The target is HPr family phosphocarrier protein from Thermoactinomycetaceae, and the sequence shown may be one domain of it. The binder is a 90-residue minibinder.

Target sequence: MELTSQCQISPGLNLAKVLRFIKTADQFNCYILIETNKTTVNAKSLLGMCMLAASLTNRRVTLRTSGTDAEMALDHLKKLLSDDSEEITS
Starting binder sequence: SNALKAKKMSNEIQKLILKLVVEYSKAMKSVKKASKKEKKKFKKKLTKKYKKIKKKVDKYVKKFDDEESKKLELVVKKMDKELKEFFALL

A model of the two together, with the target as the first chain:
């Protein structure tokens, strides 16, 4: 099952937010990609996510999930990408 | 105080992480067209930067063993795995 959603990455994507994002992404079994007009990045990759954060000229990205838990992954990760707060954990 | 020392060391480590990410980005963009000599140079530069980061994180963790230590250990774990995977593709 493959799903896509467009989302806008909040400004100020720092290392702490990257680590929280990839840690959350690791909880899901599906493949998770973040696509821009220039590149595609594995959302579970530290180096990939750091490259994305450093090179963003347009905060609009496509989040793509593929696998059995794709819907839950998309829903959770979409919120984390768009959030301006330092942490959202419960 | 220890809090000030921890913040200074963590900031230094984060600067080193950014330098590695820049070098990794250059290597990723060039890998398909890179010569064998250029690939060896990328591997050498990335390995040198990684070892410096790991050494400083190890010192940080031994000294403070705080919540930042857990984040930095995750960084080292991910970075080690992802660099090894990238080197296997070279």
């Amino acid at each position: 099952m493959e799903l896509t959603s467009q989302c806008q990455i909040s400004p100020g994507l720092n290392l702490a937010k990257v680590l929280r994002f990839i840690k959350t992404a690791d909880q899901f079994n599906c493949y998770i990609l973040i696509e821009t007009n220039k590149t595609t990045v594995n959302a579970k990759s530290l180096l990939g996510m750091c490259m994305l954060a450093a090179s963003l000229t347009n905060r609009r990205v496509t989040l793509r999930t593929s696998g059995t838990d794709a819907e839950m992954a998309l829903d959770h990760l979409k919120k984390l990408l768009s959030d301006d707060s330092e942490e959202i954990t419960s | 105080s220890n809090a000030l020392k921890a913040k200074k060391m963590s900031n230094e480590i984060q600067k080193l992480i950014l330098k590695l990410v820049v070098e990794y980005s250059k290597a990723m963009k060039s890998v398909k067209k890179a010569s064998k000599k250029e690939k060896k140079k990328f591997k050498k530069k990335l390995t040198k930067k990684y070892k410096k980061i790991k050494k400083k994180v190890d010192k940080y963790v031994k000294k403070f063993d705080d919540e930042e230590s857990k984040k930095l250990e995750l960084v080292v774990k991910k970075m080690d795995k992802e660099l090894k995977e990238f080197f296997a593709l070279l």

The structures and the binding effects reported here are all computed predictions; none has been measured.

Following valine in place of Tyr24, aspartate in place of Lys78 and phenylalanine in place of Leu83, the first candidate is predicted to bind the target much less tightly than the starting design, which remains the baseline. In the baseline, Tyr24 on the binder's first helix packs against target Leu47 and Met51. Lys78, on the third helix, forms a salt bridge with target Asp26, hydrogen-bonds to the backbone of target Lys44 and packs on Ile22 and Leu46; nearby Leu83 covers Leu47. The variant has no reliably modelled placement, so its new contacts cannot be read. A likely contributor is charge: aspartate at 78 would face target Asp26, negative against negative.

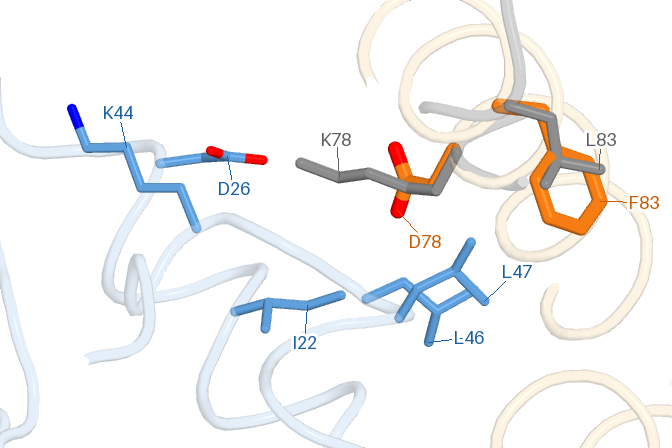
Close-up of aspartate in place of Lys78 and phenylalanine in place of Leu83, laid onto the earlier design's pose, with the old side chains gray, the new ones orange and target residues Ile22, Asp26, Lys44, Leu46 and Leu47 blue. In every panel, a dashed line is a polar contact in that particular model; the text counts only contacts that most of the models share.

There is reason to expect that methionine in place of Leu20, valine in place of Ser25 and glutamate in place of Lys78 make predicted binding to the target much weaker, and the baseline stands. Leu20 and Ser25 sit on the first helix, packing on target Leu47 and Met51 respectively, while Lys78 makes the contacts already described. No trustworthy pose emerges for the variant. Glutamate also reverses the charge at 78, which probably sets it against target Asp26, though the other two changes may share the blame.

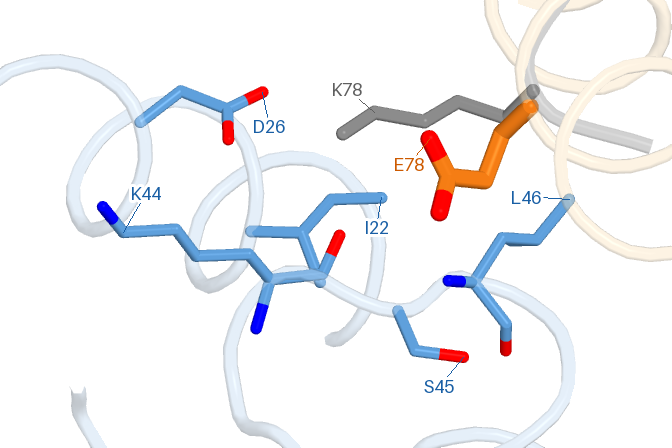
Close-up of glutamate in place of Lys78, laid onto the earlier design's pose, with target residues Ile22, Asp26, Lys44, Ser45 and Leu46.

For binding to the target, the combination of isoleucine in place of Val21, arginine in place of Lys71 and isoleucine in place of Glu82 is predicted to be strongly detrimental, so the baseline is kept. Val21 on the first helix packs on target Cys50 and Met51, and Lys71 on the third packs on Leu19. Glu82, also on the third helix, hydrogen-bonds to target Ser45 and to the backbone of Leu46 and Leu47, and packs on all three. The variant's interface is not modelled with confidence. Isoleucine at 82 has no polar group with which to replace those hydrogen bonds, a plausible part of the loss.

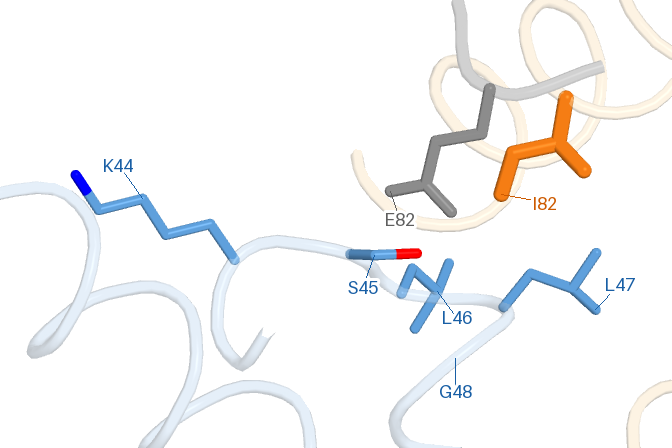
Close-up of isoleucine in place of Glu82, with target residues Lys44, Ser45, Leu46, Leu47 and Gly48.

The candidate with phenylalanine in place of Val21, glutamine in place of Lys78, arginine in place of Glu82 and isoleucine in place of Leu83 may well bind the target much less tightly than the baseline, according to the prediction; the baseline is unchanged. The old residues pack on Cys50 and Met51 (Val21) and Leu47 (Leu83), with Lys78 and Glu82 supplying the polar contacts to the target. The variant's own contacts remain unresolved. Glutamine is uncharged, so the salt bridge to target Asp26 cannot form at 78, and this may account for some of the drop.

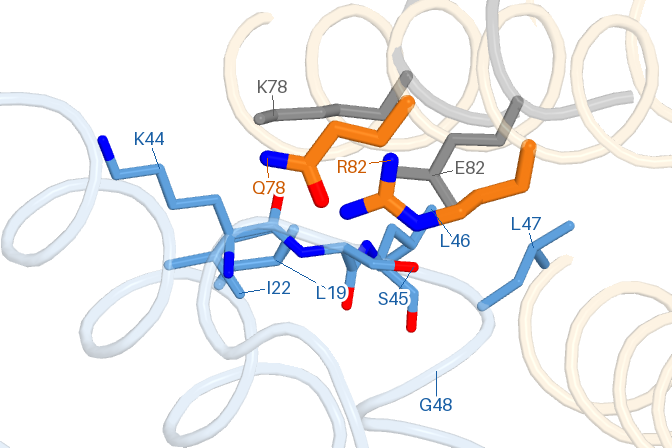
Close-up of arginine in place of Glu82 and glutamine in place of Lys78, laid onto the earlier design's pose, with target residues Leu19, Ile22, Lys44, Ser45, Leu46, Leu47 and Gly48.

Following tryptophan in place of Tyr24, isoleucine in place of Leu74, threonine in place of Lys78 and tryptophan in place of Glu82, the binder is predicted to hold the target much less tightly, and the baseline does not move. Leu74, on the third helix, packs on target Leu19; the other three positions touch the target as before. Again the model gives no dependable placement. Two polar anchors are altered together, and the likeliest inference is that threonine and tryptophan cannot restore the charge lost at 78 and 82.

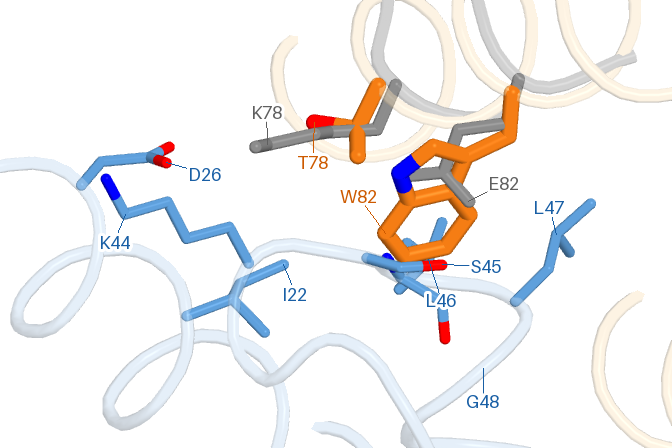
Close-up of tryptophan in place of Glu82 and threonine in place of Lys78, laid onto the earlier design's pose, with target residues Ile22, Asp26, Lys44, Ser45, Leu46, Leu47 and Gly48.

There is reason to expect that phenylalanine in place of Tyr24, arginine in place of Lys71, isoleucine in place of Lys78 and aspartate in place of Glu82 make predicted binding much weaker; the baseline carries on. Here the contacts can be read. Phe24 keeps target Leu47 but loses Met51, and Arg71 has no lasting contact. Ile78 packs on Leu46 alone, without the salt bridge or the backbone hydrogen bond. Asp82 retains its hydrogen bonds and loses only the packing on Leu46. The missing polar contacts at 78 are the largest visible change and a reasonable suspect.

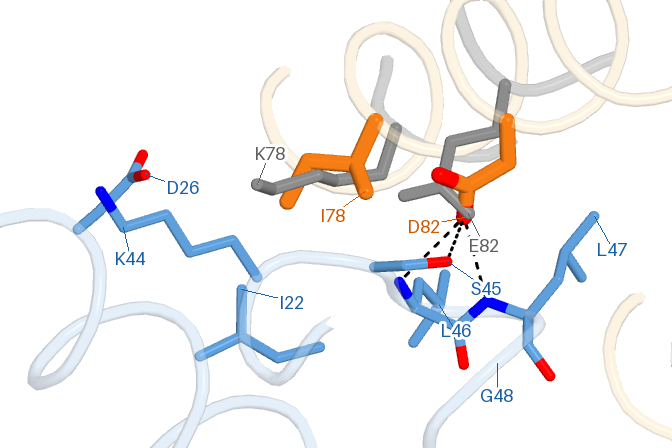
Close-up of aspartate in place of Glu82 and isoleucine in place of Lys78, with target residues Ile22, Asp26, Lys44, Ser45, Leu46, Leu47 and Gly48.

For binding to the target, alanine in place of Lys71, valine in place of Lys78 and tryptophan in place of Met79 are together predicted to be strongly detrimental, leaving the baseline in place. Met79, on the third helix, packs on target Leu46 and Leu47; Lys71 covers Leu19, and Lys78 pairs with Asp26. The variant's placement is too uncertain to show what replaces these. Valine, like isoleucine before it, is greasy and uncharged at 78, so it probably leaves Asp26 without a partner.

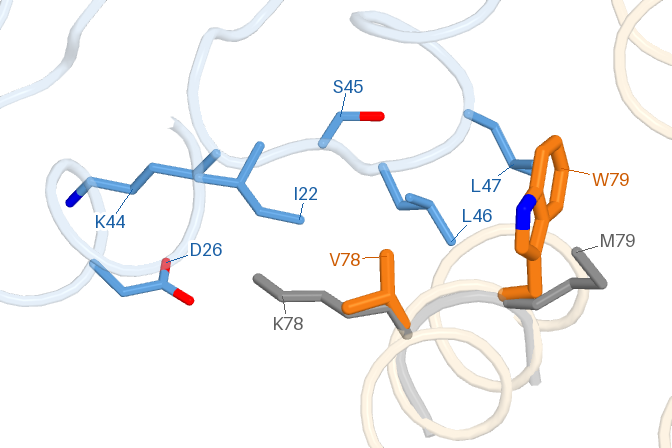
Close-up of valine in place of Lys78 and tryptophan in place of Met79, laid onto the earlier design's pose, with target residues Ile22, Asp26, Lys44, Ser45, Leu46 and Leu47.

The candidate with asparagine in place of Val21, isoleucine in place of Tyr24 and tyrosine in place of Lys71 may well bind the target much less tightly than the baseline, by prediction, and is not carried forward. Its modelled pose shifts. Asn21 packs on target Leu46 and Cys50, no longer on Met51, and Ile24 keeps only Leu47. Tyr71 gains a hydrogen bond to the backbone of Leu19 and packs on Leu19 and Lys23. Meanwhile, binder residues Val75 and Lys78 lose packing on Leu46, and Met79 loses Leu47. Polar asparagine is a poor match for a greasy patch, which may help explain the shift.

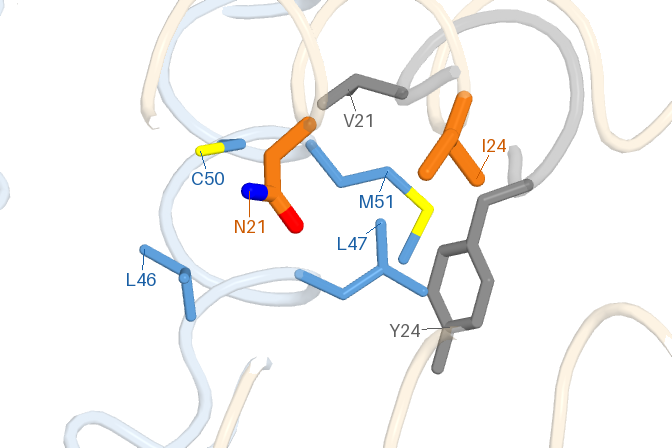
Close-up of asparagine in place of Val21 and isoleucine in place of Tyr24, with target residues Leu46, Leu47, Cys50 and Met51.

Following tryptophan in place of Gln14, methionine in place of Val21 and isoleucine in place of Glu82, the binder is predicted to bind the target much less tightly; the baseline holds. Gln14, on the first helix, packs on target Leu15, Val21 on Cys50 and Met51, and Glu82 reaches Ser45 and the neighboring backbone. No secure pose is available for the variant. Isoleucine at 82 again removes the hydrogen-bonding group, which probably matters, but the larger side chains at 14 and 21 are not tested separately.

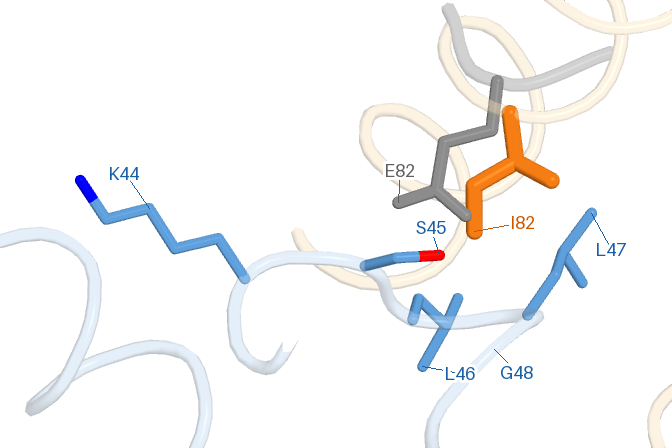
Close-up of isoleucine in place of Glu82, laid onto the earlier design's pose, with target residues Lys44, Ser45, Leu46, Leu47 and Gly48.

There is reason to expect that valine in place of Ser25, phenylalanine in place of Met28, tyrosine in place of Val75 and methionine in place of Leu83 make predicted binding much weaker, and the baseline stays. Ser25 packs on target Met51, which Met28 only grazes. Val75, on the third helix, packs on Leu15, Leu19 and Leu46, while Leu83 packs on Leu47. The variant cannot be placed with confidence. Tyrosine is much larger than valine and may not fit among those leucines.

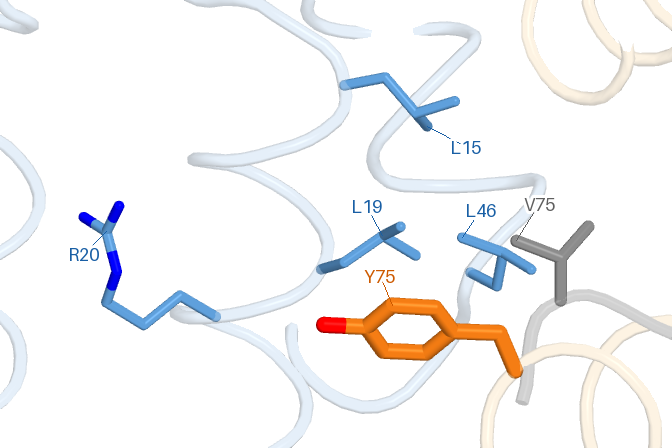
Close-up of tyrosine in place of Val75, with target residues Leu15, Leu19, Arg20 and Leu46.

For binding to the target, glutamate in place of Lys71, phenylalanine in place of Leu74 and aspartate in place of Glu82 are together predicted to be beneficial, and this candidate becomes the new baseline. Glu71 exchanges packing on target Leu19 for a salt bridge with Lys23. Phe74 keeps Leu19 and adds Ile22 and Lys23. Asp82 keeps its hydrogen bonds to Ser45 and to the backbone of Leu46 and Leu47, though it no longer packs on Leu46; elsewhere, binder Val21 loses Met51. The new charge pair and the wider aromatic surface are the likely gains, but their shares cannot be separated.

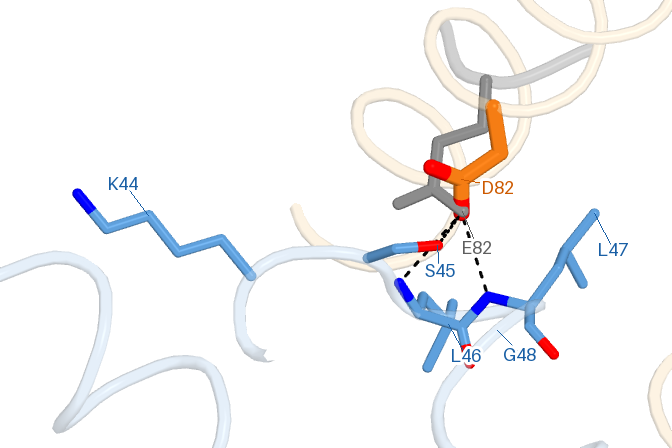
Close-up of aspartate in place of Glu82, with target residues Lys44, Ser45, Leu46, Leu47 and Gly48.

The candidate with valine in place of Ser25, leucine in place of Glu71, tryptophan in place of Phe74 and serine in place of Lys78 may well bind the target much less tightly than the new baseline, so the prediction suggests, and that baseline is retained. Val25 still packs on target Met51. Leu71 touches Leu19 and Lys23 without a salt bridge, and Trp74 gives up Leu19 while gaining packing on and a hydrogen bond to Asp26. Ser78 packs on Leu46 but loses both polar contacts. With the charged partners of Lys23 and Asp26 both gone, weaker electrostatic attraction is a fair inference.

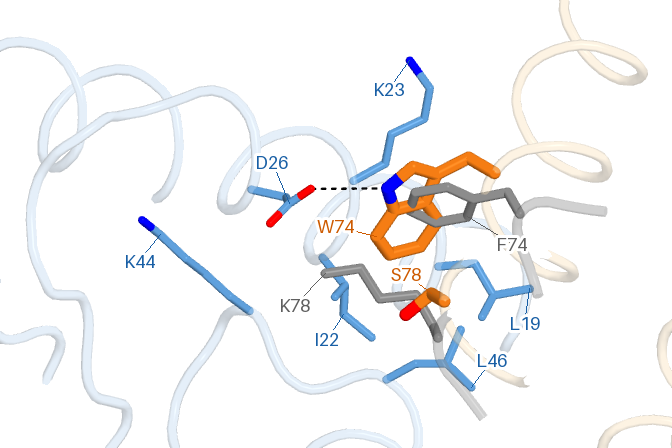
Close-up of tryptophan in place of Phe74 and serine in place of Lys78, with target residues Leu19, Ile22, Lys23, Asp26, Lys44 and Leu46.

Following tyrosine in place of Leu20, arginine in place of Tyr24 and glutamate in place of Leu83, the binder is predicted to bind the target much less tightly, and the baseline is unaltered. All three positions face target Leu47: Leu20 lightly, Leu83 by packing, and Tyr24 by packing on both it and Met51. The variant has no settled pose. Placing charged side chains at 24 and 83 beside these greasy residues is probably unfavorable.

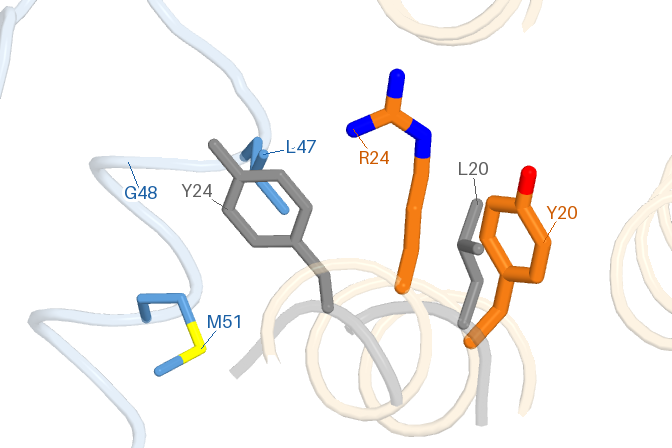
Close-up of arginine in place of Tyr24 and tyrosine in place of Leu20, with target residues Leu47, Gly48 and Met51.

There is reason to expect that methionine in place of Val21, glutamate in place of Phe74 and alanine in place of Val75 make predicted binding much weaker; the baseline is kept. Val21 now packs on target Cys50, Phe74 on Leu19, Ile22 and Lys23, and Val75 on Leu19 and Leu46. What the variant does there is not confidently modelled. Glutamate removes the aromatic surface at 74, and alanine shrinks the one at 75, so lost greasy contact is the probable theme.

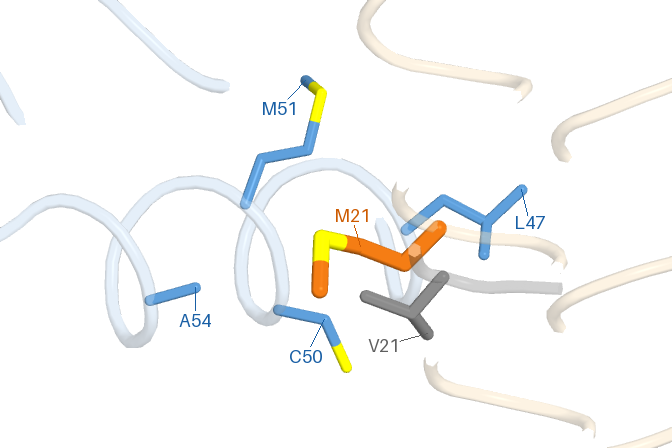
Close-up of methionine in place of Val21, with target residues Leu47, Cys50, Met51 and Ala54.

For binding to the target, tyrosine in place of Leu20, tryptophan in place of Tyr24, methionine in place of Val75 and alanine in place of Asp82 are together predicted to be strongly detrimental, and the baseline remains. Asp82 hydrogen-bonds to target Ser45 and to the backbone of Leu46 and Leu47; the other three residues pack on the leucines and Met51. The variant's pose is unreliable. Alanine cannot make the side-chain hydrogen bonds of Asp82, which likely contributes.

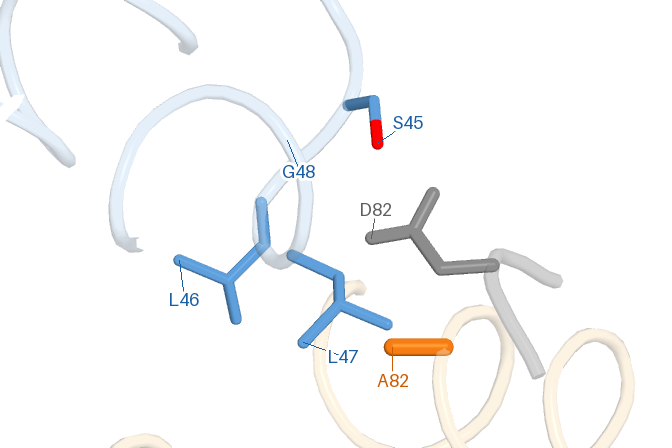
Close-up of alanine in place of Asp82, with target residues Ser45, Leu46, Leu47 and Gly48.

The candidate with arginine in place of Lys78, phenylalanine in place of Met79, glutamate in place of Asp82 and lysine in place of Ala88 may well bind the target more tightly than the baseline, by prediction, and becomes the new baseline. Arg78 preserves the salt bridge with target Asp26, the hydrogen bond to the backbone of Lys44 and the packing on Leu46. Phe79 packs on Leu46 as well as Leu47, and Glu82 regains Leu46 while keeping its hydrogen bonds. Residue 88 has no steady target contact before or after. Elsewhere, binder Val21 regains Met51 and Glu71 adds Leu19. Broader greasy contact is the likely source of the gain, though no single change can claim it.

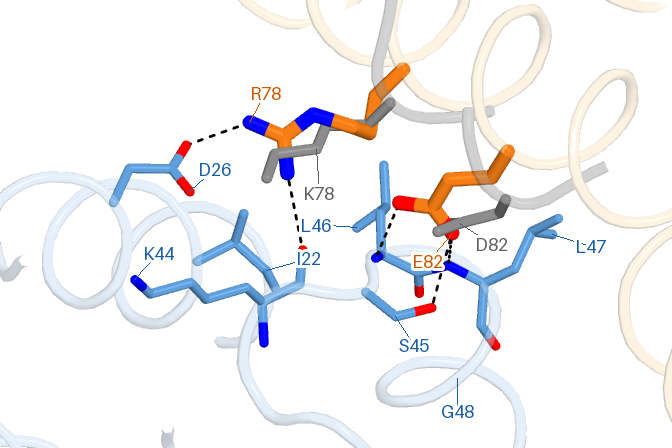
Close-up of glutamate in place of Asp82 and arginine in place of Lys78, with target residues Ile22, Asp26, Lys44, Ser45, Leu46, Leu47 and Gly48.

Following valine in place of Leu20, leucine in place of Tyr24, glutamine in place of Ser25 and histidine in place of Phe79, the binder is predicted to bind the target much less tightly, and the baseline stands. Leu20, Tyr24 and Phe79 all pack on target Leu47, with Tyr24 and Ser25 also covering Met51 and Phe79 covering Leu46. The variant yields no firm placement. Histidine is more polar than phenylalanine and probably suits the two leucines less well.

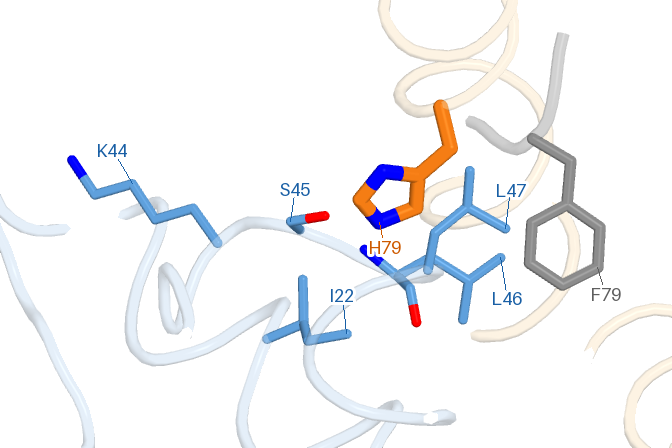
Close-up of histidine in place of Phe79, with target residues Ile22, Lys44, Ser45, Leu46 and Leu47.

There is reason to expect that phenylalanine in place of Tyr50, arginine in place of Lys70 and aspartate in place of Glu82 make predicted binding neither clearly stronger nor clearly weaker, so the baseline is not replaced. Residues 50, on the second helix, and 70, on the third, lack steady target contact throughout. Asp82 keeps its hydrogen bonds to the backbone of target Leu46 and Leu47 but loses the one to Ser45 and the packing on Leu46, and binder Glu71 loses Leu19. The contacts do not explain why these losses carry no predicted cost.

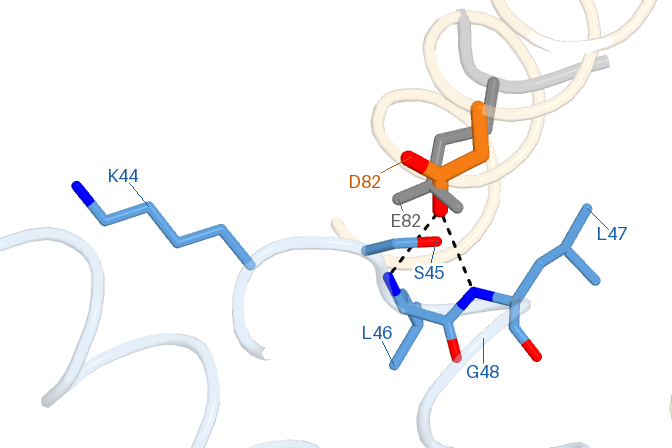
Close-up of aspartate in place of Glu82, with target residues Lys44, Ser45, Leu46, Leu47 and Gly48.

The best design overall is therefore the one carrying glutamate at 71, phenylalanine at 74 and 79, arginine at 78 and lysine at 88, with the original glutamate at 82. It is predicted to bind better than the starting design.

Final binder sequence: SNALKAKKMSNEIQKLILKLVVEYSKAMKSVKKASKKEKKKFKKKLTKKYKKIKKKVDKYVKKFDDEESKELEFVVKRFDKELKEFFKLL

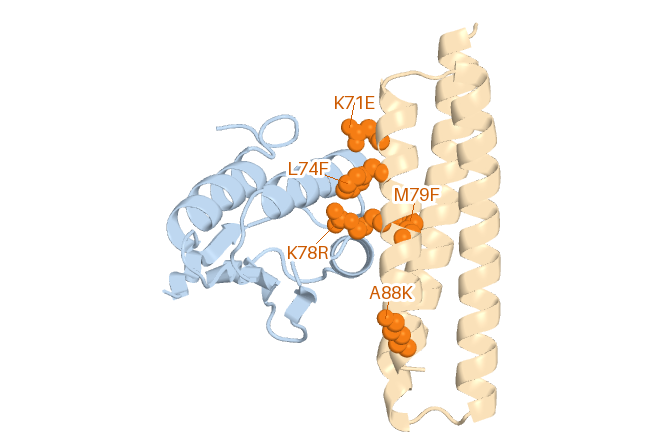
The whole final complex, with the target pale blue, the binder pale orange and the side chains that differ from the start shown as orange spheres.

The predictions favor a binder that joins a greasy core to a few well-placed charges. On its first helix, Leu20, Val21, Tyr24 and Ser25 cover target Leu47, Cys50 and Met51; every group of changes that alters any of them is predicted to be much weaker, so keeping them is the cautious choice, although none is tested alone. On the third helix, aromatic phenylalanine is favored at 74, against target Leu19, Ile22 and Lys23, and at 79, against Leu46 and Leu47. Val75 and Leu83 are best left as compact greasy residues.

Position 78 calls for a positive charge to meet target Asp26: lysine and arginine both appear in favored designs, whereas acidic, uncharged polar and greasy replacements occur only in much weaker combinations. Position 82 wants an acid that can hydrogen-bond near Ser45, Leu46 and Leu47; glutamate and aspartate both serve, while isoleucine, tryptophan, arginine and alanine appear only in losing groups. At 71, glutamate can pair with target Lys23. The things to avoid are a negative charge facing Asp26, charged side chains against Leu47 and Met51, and the loss of the acid at 82. Because the changes always come in groups, these remain patterns in the predictions, not proven effects of single residues.